A tyrosine on a strand of interleukin-18-binding protein, the poxvirus target here, lies against two helices of a 73-residue minibinder.

Target sequence: MRILFLIAFMYGCVHPYVNADEIKCPNLNIVTSSGEFRCTGCVKFMPNFSYMYWLAKDMRSDEDAKFIEHLGEGIKEDETVSTIDGRIVTLQKVLHVTDTNKFDNYRFTCVLTTIDGVSKKNIWLK

Starting binder: SDRKAFRALQLLIEKYDEDEEKQPILVDLRKLVGKQAKSGDEEELKEELKKALEKYPDVDEEFRNEIKEIINA

Backbone model:
């Protein structure tokens, strides 16, 4: 009983730090505003190995999704912005769709690759 | 301008992300993508992919061939 109590006490000192487990990374989120899609992701572990990017797929075509840099004019991907908030890193990457007629039947995908896996979220022009 | 190996590796990781048998090599590949995002050194990337194939000799032939295509691109 007392040995378990000592082990629980040592775990308790570490486990009050685990109360930070209630601070969870939310899933990928996309905020839309006039021709812009802002993808926001969150990384807790080894953020230096994280990478965020956009893909675009022409839903009328059998071709695979393409990187934005391969699509020519009318669409642009900003550099990723990272913000450190103590225990987490927030990544943001904005996609600008300026030629909405050219891309009106496209699906856009925000991708976040981390050491733990890949997260994705789709969005379309309205 | 042409980061062919890097872009192909990003797509490969996405394609196989949910494959449980490949997770050991995929962990290494995800680290490589994150590191390579800043470097841009395509030859270093290809050398690291060769090392990954040597480290995981038993990963299935289709997957190995896709990585070899990236190496030889």
């Amino acid at each position: 009983m007392r040995i378990l109590f000592l082990i629980a006490f040592m775990y308790g000192c570490v486990h009050p730090y685990v109360n930070a487990d209630e601070i969870k990374c939310p899933n990928l989120n996309i905020v839309t505003s006039s021709g812009e899609f802002r993808c926001t992701g969150c990384v807790k572990f080894m953020p230096n190995f994280s990478y965020m990017y956009w893909l675009a797929k022409d839903m009328r075509s059998d071709e695979d999704a393409k990187f934005i840099e391969h699509l020519g004019e009318g669409i642009k991907e900003d550099e990723t912005v990272s913000t450190i908030d103590g225990r987490i890193v927030t990544l943001q990457k904005v996609l600008h769709v300026t030629d909405t007629n050219k891309f009106d039947n496209y699906r856009f995908t925000c991708v976040l690759t981390t050491i733990d896996g890949v997260s994705k979220k789709n969005i379309w022009l309205k | 301008s042409d980061r062919k190996a890097f872009r192909a590796l990003q797509l490969l990781i996405e394609k196989y992300d949910e494959d449980e048998e490949k997770q050991p090599i995929l962990v290494d590949l995800r680290k490589l993508v994150g590191k390579q995002a800043k470097s841009g050194d395509e030859e270093e990337l290809k050398e690291e992919l060769k090392k990954a194939l040597e480290k995981y000799p038993d990963v299935d032939e289709e997957f190995r061939n896709e990585i070899k295509e990236i190496i030889n691109a």

That residue, Tyr51, initially meets the binder's Phe6, Arg7 and Gln10 from helix 1, and Val33 and Ala37 from helix 2. Every structure and binding effect described here is computed, not measured. All mutations are in the binder.

## Positions 31 and 37

Problem: What does K31M+A37G, in helix 2, do to the starting design?

Solution: The calculation favors the pair, and both are carried forward. Met31 lies against target Phe49 and Ile115, as the lysine does, while Gly37 gives up most of alanine's contact with target Tyr51. An uncharged chain plausibly suits those two hydrophobic partners, but neither mutation can be credited alone.

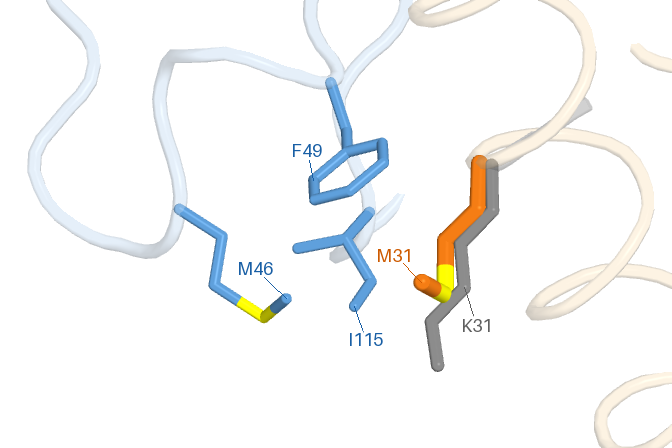
K31M, with the old side chain in gray, the new in orange, and target Met46, Phe49 and Ile115 in blue. The close-ups each come from a single predicted structure, whose polar contacts are dashed; the text goes by what most predictions agree on, which may be fewer bonds.

## Position 11

Problem: How does an aromatic ring fare in helix 1, with L11F?

Solution: It is disfavored. Leu11 rests on target Leu55 and Phe67, whereas Phe11 keeps only Leu55. The branched leucine seems to fit this patch better than a rigid ring.

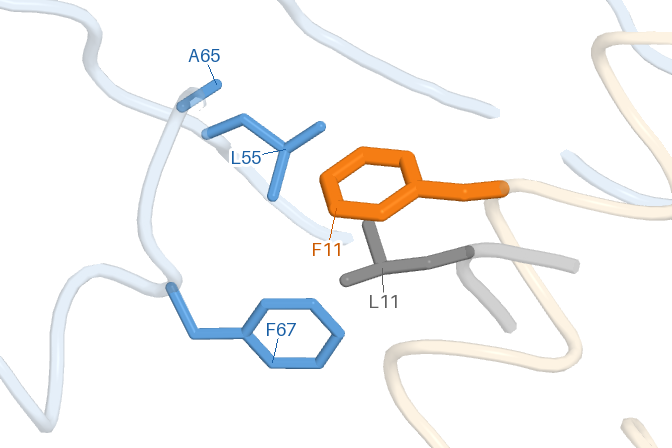
L11F beside target Leu55, Ala65 and Phe67.

## Position 1

Problem: What follows from S1R, at the binder's N-terminus?

Solution: The calculation is indifferent, so serine stays. Ser1 grazes target Glu69, and arginine, despite its complementary charge, finds no lasting partner.

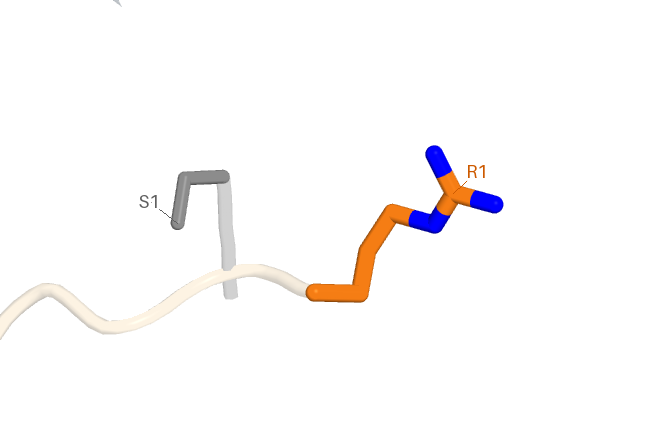
S1R, with the old binder laid onto the new pose and no target residue near enough to draw.

## Position 13

Problem: I13M puts an unbranched side chain in helix 1. What happens?

Solution: This variant is strongly disfavored. Either residue only brushes target Thr113 and Val118, but binder Val27 loses its packing against target Ile115, and binder Arg30 its hydrogen bond to the backbone of target Thr114. The longer chain may disturb how helix 2 sits.

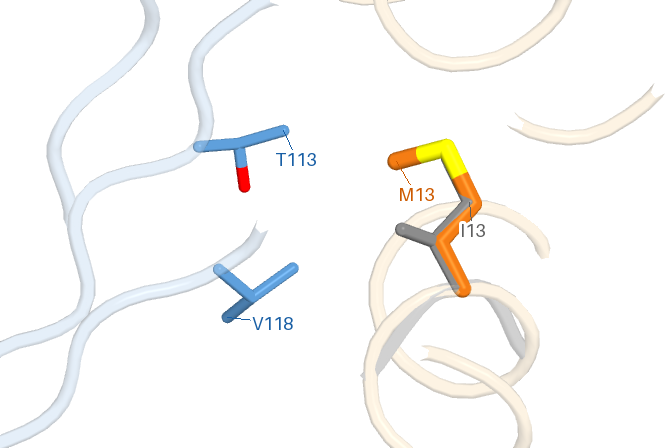
I13M near target Thr113 and Val118.

## Position 13 again

Problem: And what of I13V, which removes one carbon?

Solution: Valine is favored and joins the best design so far. Its own contact with target Thr113 and Val118 remains marginal, but binder Glu14 now reaches Val118 and binder Val33 reaches Thr113. A smaller residue here may let its neighbors settle closer.

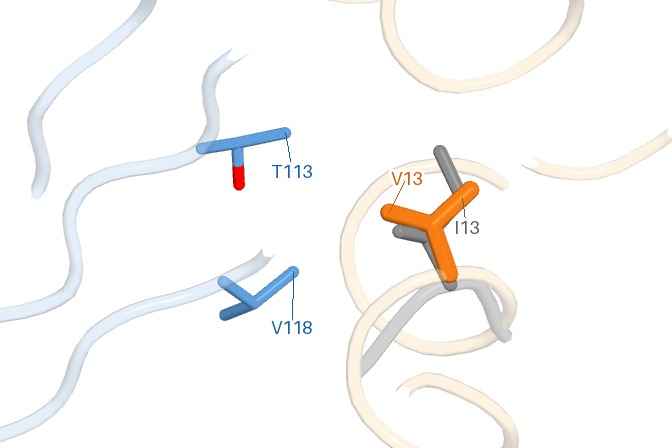
I13V near target Thr113 and Val118.

## Position 14

Problem: How does E14L, exchanging charge for hydrocarbon in helix 1, compare?

Solution: The calculation favors it, and it is kept. Glu14 contacts target Val118 and forms a salt bridge with target Lys120; Leu14 instead sits against target Val111 and Val118. Covering these valines is probably worth more than an ion pair that must compete with water.

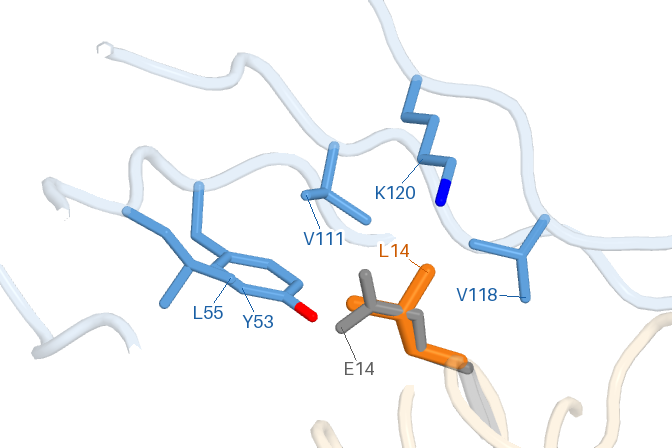
E14L among target Tyr53, Leu55, Val111, Val118 and Lys120.

## Positions 14 and 33

Problem: What if the helices trade side chains, in L14V+V33L?

Solution: The trade is heavily disfavored. Val14 keeps target Val118 but misses Val111. Leu33 replaces valine's packing against target Tyr51 and Thr113 with a backbone hydrogen bond to Tyr51. Binder Met31 and Gly37 gain contacts while Gln10, Asp17 and Arg30 each lose one, suggesting a shifted pose that cannot be assigned to either mutation alone.

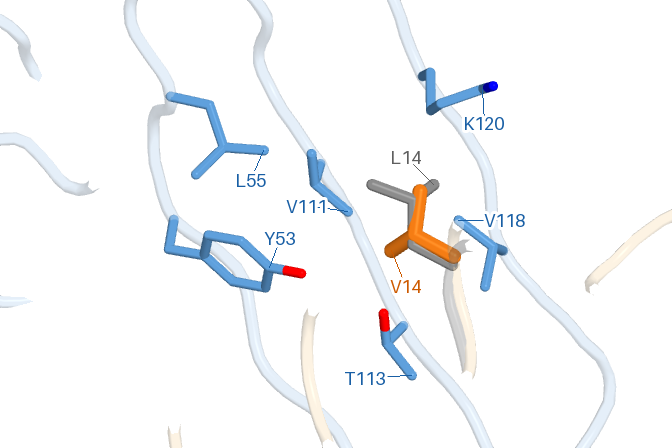
L14V with nearby target residues, including Val111, Thr113 and Val118.

## Position 35

Problem: How does the calculation judge K35F, in helix 2?

Solution: It has no real preference, and lysine remains. Both side chains lean on target Phe49, so lysine's hydrocarbon stem may suffice. A new backbone hydrogen bond between binder Gln10 and target Tyr53 brings no evident advantage.

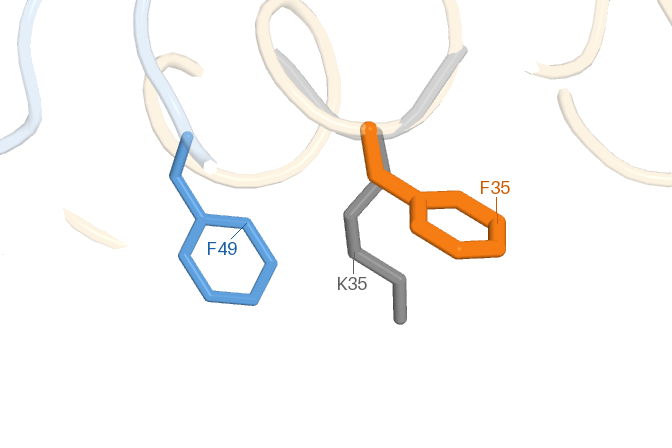
K35F beside target Phe49.

## Position 38

Problem: Farther along helix 2, what does K38T do?

Solution: The outcome is about the same, and the mutation is left out. Lys38 donates a hydrogen bond to the backbone of target Asn48, while threonine makes no persistent contact. That bond appears dispensable.

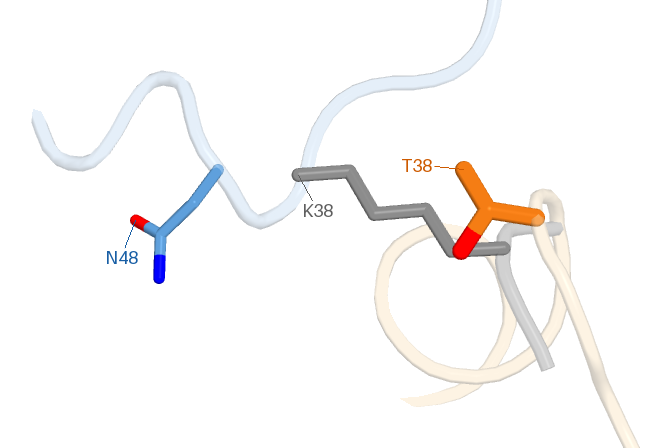
K38T near target Asn48.

## Position 17

Problem: What comes of D17P, in the loop after helix 1?

Solution: The calculation strongly disfavors it. Asp17 lies against target Gly117 and Val118 and hydrogen-bonds to the latter's backbone; with proline, the binder cannot be placed reliably. Losing the polar side chain or constraining the loop could be responsible.

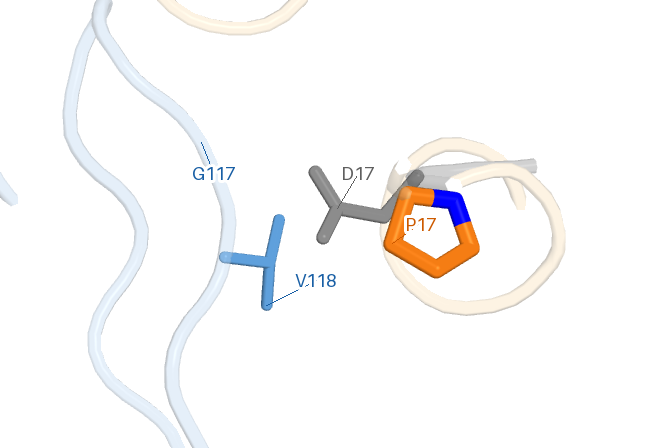
D17P laid onto the earlier design's pose, beside target Gly117 and Val118.

## Position 30

Problem: How does a short polar residue fare in helix 2, with R30T?

Solution: Threonine is disfavored. Arg30 stretches across target Thr113, Thr114, Ile115 and Gly117, hydrogen-bonding to the backbones of Thr114 and Ile115. Thr30 retains only packing against the two threonines, and binder Leu14 and Asp17 lose contacts too. Arginine's reach probably matters.

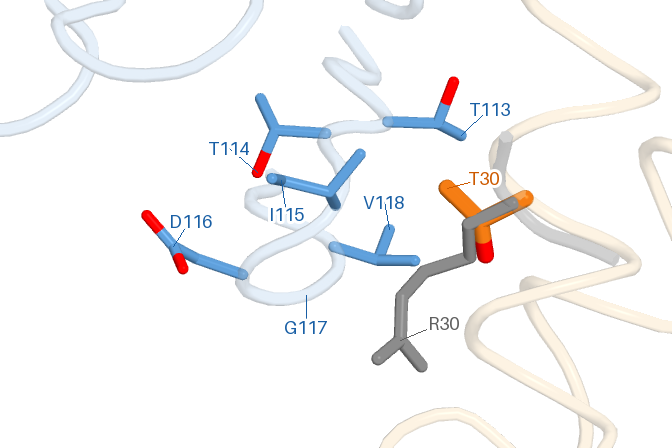
R30T beside the target segment from Thr113 to Val118.

## Position 30 again

Problem: And with a polar ring there, in R30H?

Solution: The calculation disfavors this too, so arginine stays. His30 touches target Thr113 and Gly117 but makes neither backbone hydrogen bond, and binder Leu14 and Asp17 again lose packing. Both replacements suggest that this target segment suits a long hydrogen-bond donor.

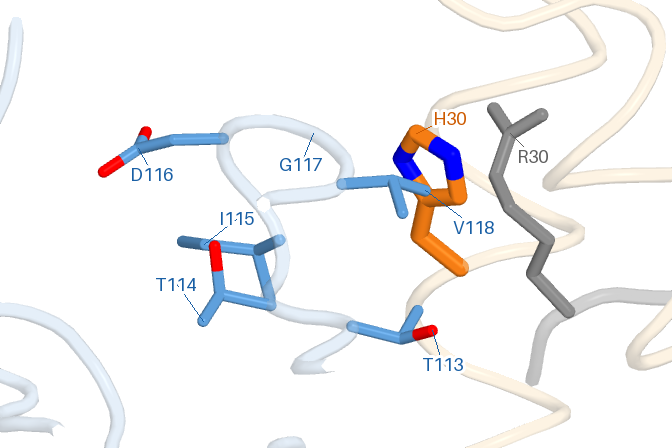
R30H beside the target segment from Thr113 to Val118.

## Position 27

Problem: What is the effect of V27M, in helix 2?

Solution: It is essentially neutral and is not adopted. Methionine, though longer, skims target Ile115 just as valine does. Binder Asp17 loses its packing against target Gly117 at no apparent cost.

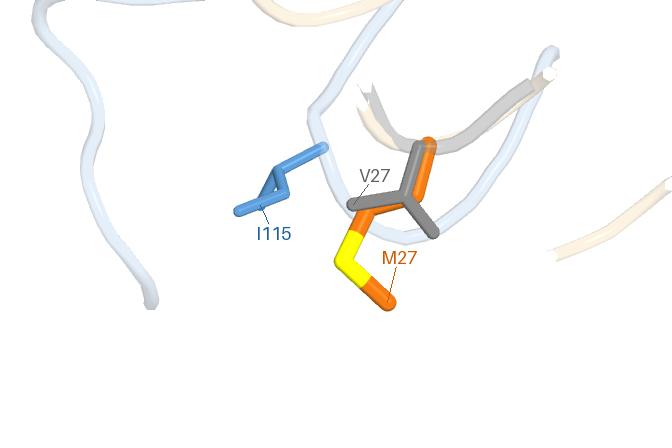
V27M near target Ile115.

## Positions 11 and 34

Problem: Where does L11E+G34A, one mutation in each interface helix, stand?

Solution: It is disfavored against the best design so far. Glu11 keeps target Phe67 but loses Leu55. Ala34 presses on target Phe49 and Ser50, which glycine only grazes. Binder Gln10 also loses target Tyr51, and binder Leu14 loses target Val111. Charge on a hydrophobic patch, crowding by the new methyl, or both could explain the result.

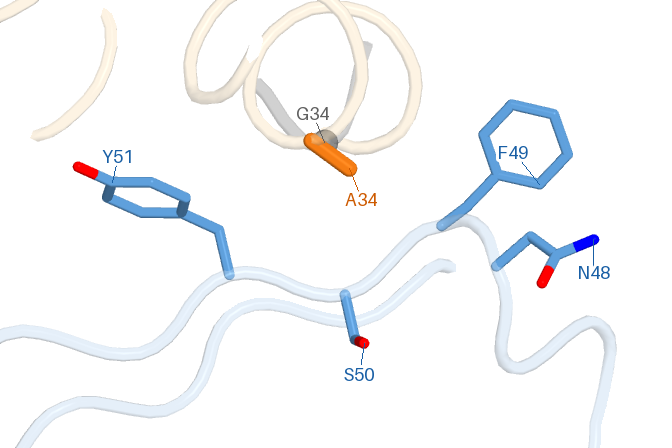
G34A beside target Asn48, Phe49, Ser50 and Tyr51.

## Position 7

Problem: What does R7Y, early in helix 1, bring?

Solution: The two designs come out about level, and arginine is retained. Arg7 rests on target Phe67 and forms a salt bridge with Glu69. Tyr7 contacts target Phe67, Glu69 and His70 and hydrogen-bonds to Glu69, apparently an even exchange.

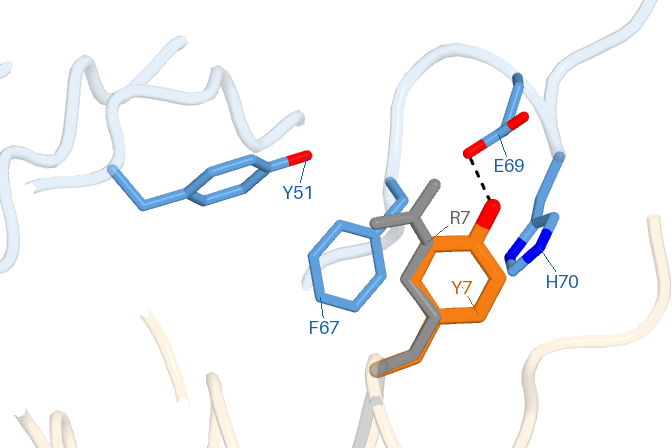
R7Y among target Tyr51, Phe67, Glu69 and His70.

## Position 10

Problem: Q10L replaces an amide in helix 1 with hydrocarbon. How does it fare?

Solution: It is disfavored by a wide margin. Gln10 nestles among target Tyr51, Tyr53 and Phe67, whereas the leucine variant has no trustworthy pose. Tyrosines carry hydroxyl groups, so this aromatic site may prefer a partly polar occupant.

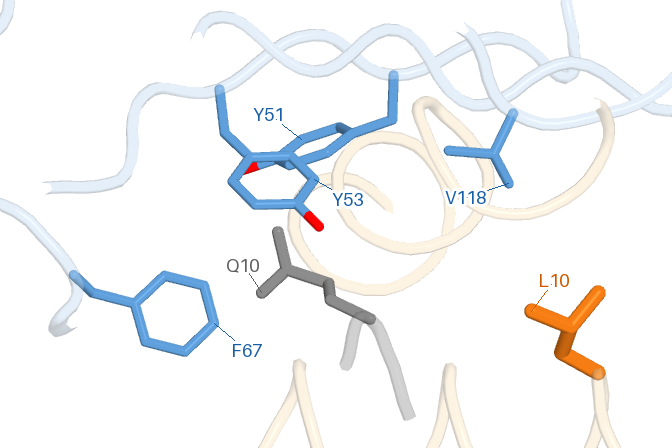
Q10L laid onto the earlier design's pose, with target Tyr51, Tyr53, Phe67 and Val118.

## Position 10 again

Problem: What about an aromatic residue there, with Q10W?

Solution: The calculation strongly disfavors it as well, and glutamine stays. The binder's placement is again uncertain, leaving no new contacts to interpret. Tryptophan may be too bulky for the space among the target's three rings.

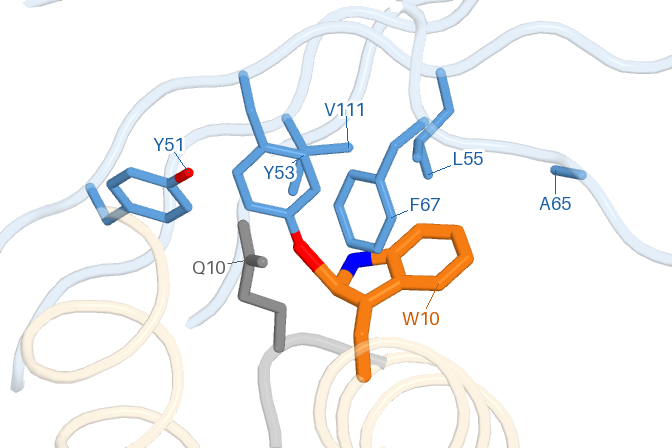
Q10W with surrounding target residues, including Tyr51, Tyr53 and Phe67.

## Positions 14 and 17

Problem: How does L14E+D17S, in helix 1 and the following loop, compare?

Solution: The pair is disfavored. Glu14 regains the salt bridge with target Lys120 but loses Val111. Ser17 still touches target Val118, without aspartate's backbone hydrogen bond or Gly117 contact. This agrees with the earlier preference for Leu14, though the two effects are not separated here.

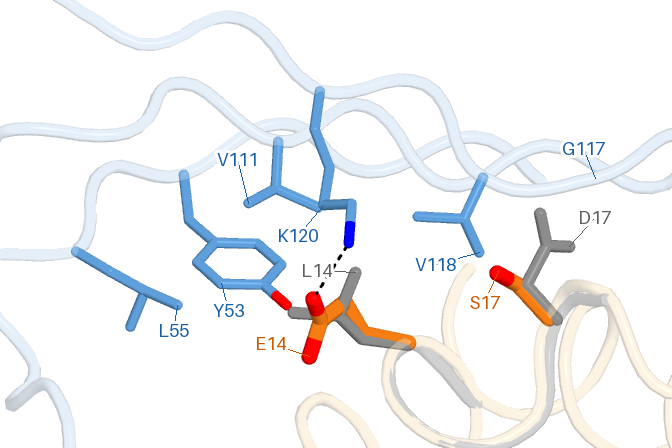
L14E+D17S near target residues including Val111, Gly117, Val118 and Lys120.

## What the target wants

The best design overall carries I13V+E14L+K31M+A37G. The calculation strongly favors it over the start, and its interface is predicted with confidence.

Final binder: SDRKAFRALQLLVLKYDEDEEKQPILVDLRMLVGKQGKSGDEEELKEELKKALEKYPDVDEEFRNEIKEIINA

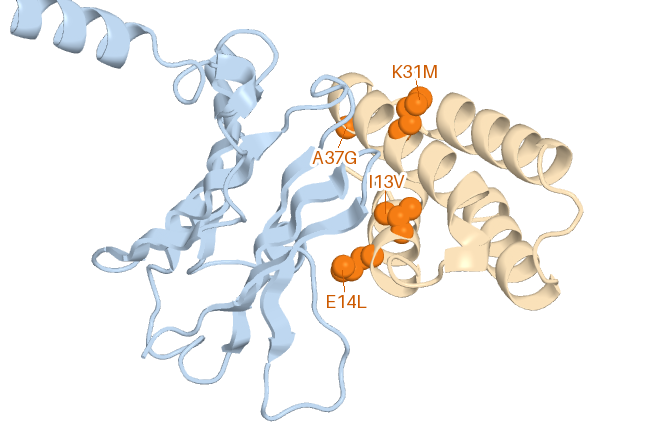
The final complex, with the target pale blue, the binder pale orange, and side chains that differ from the start as orange spheres.

In binder helix 1, the predictions favor Gln10 among target Tyr51, Tyr53 and Phe67, Leu11 on target Leu55 and Phe67, and Leu14 on target Val111 and Val118, with a compact valine at position 13. Binder position 7 can meet target Glu69 with either arginine or tyrosine.

Along the target backbone from Thr114 to Val118, they favor the hydrogen bonds of binder Asp17 and Arg30. Binder Met31, favored together with Gly37, covers target Phe49 and Ile115, while binder Phe6 and Val33 supply hydrophobic contact with target Tyr51.

The mutations tried at binder positions 1, 27, 35 and 38 matter little. The predictions argue against leucine or tryptophan at 10, phenylalanine at 11, methionine at 13, proline at 17, and threonine or histidine at 30.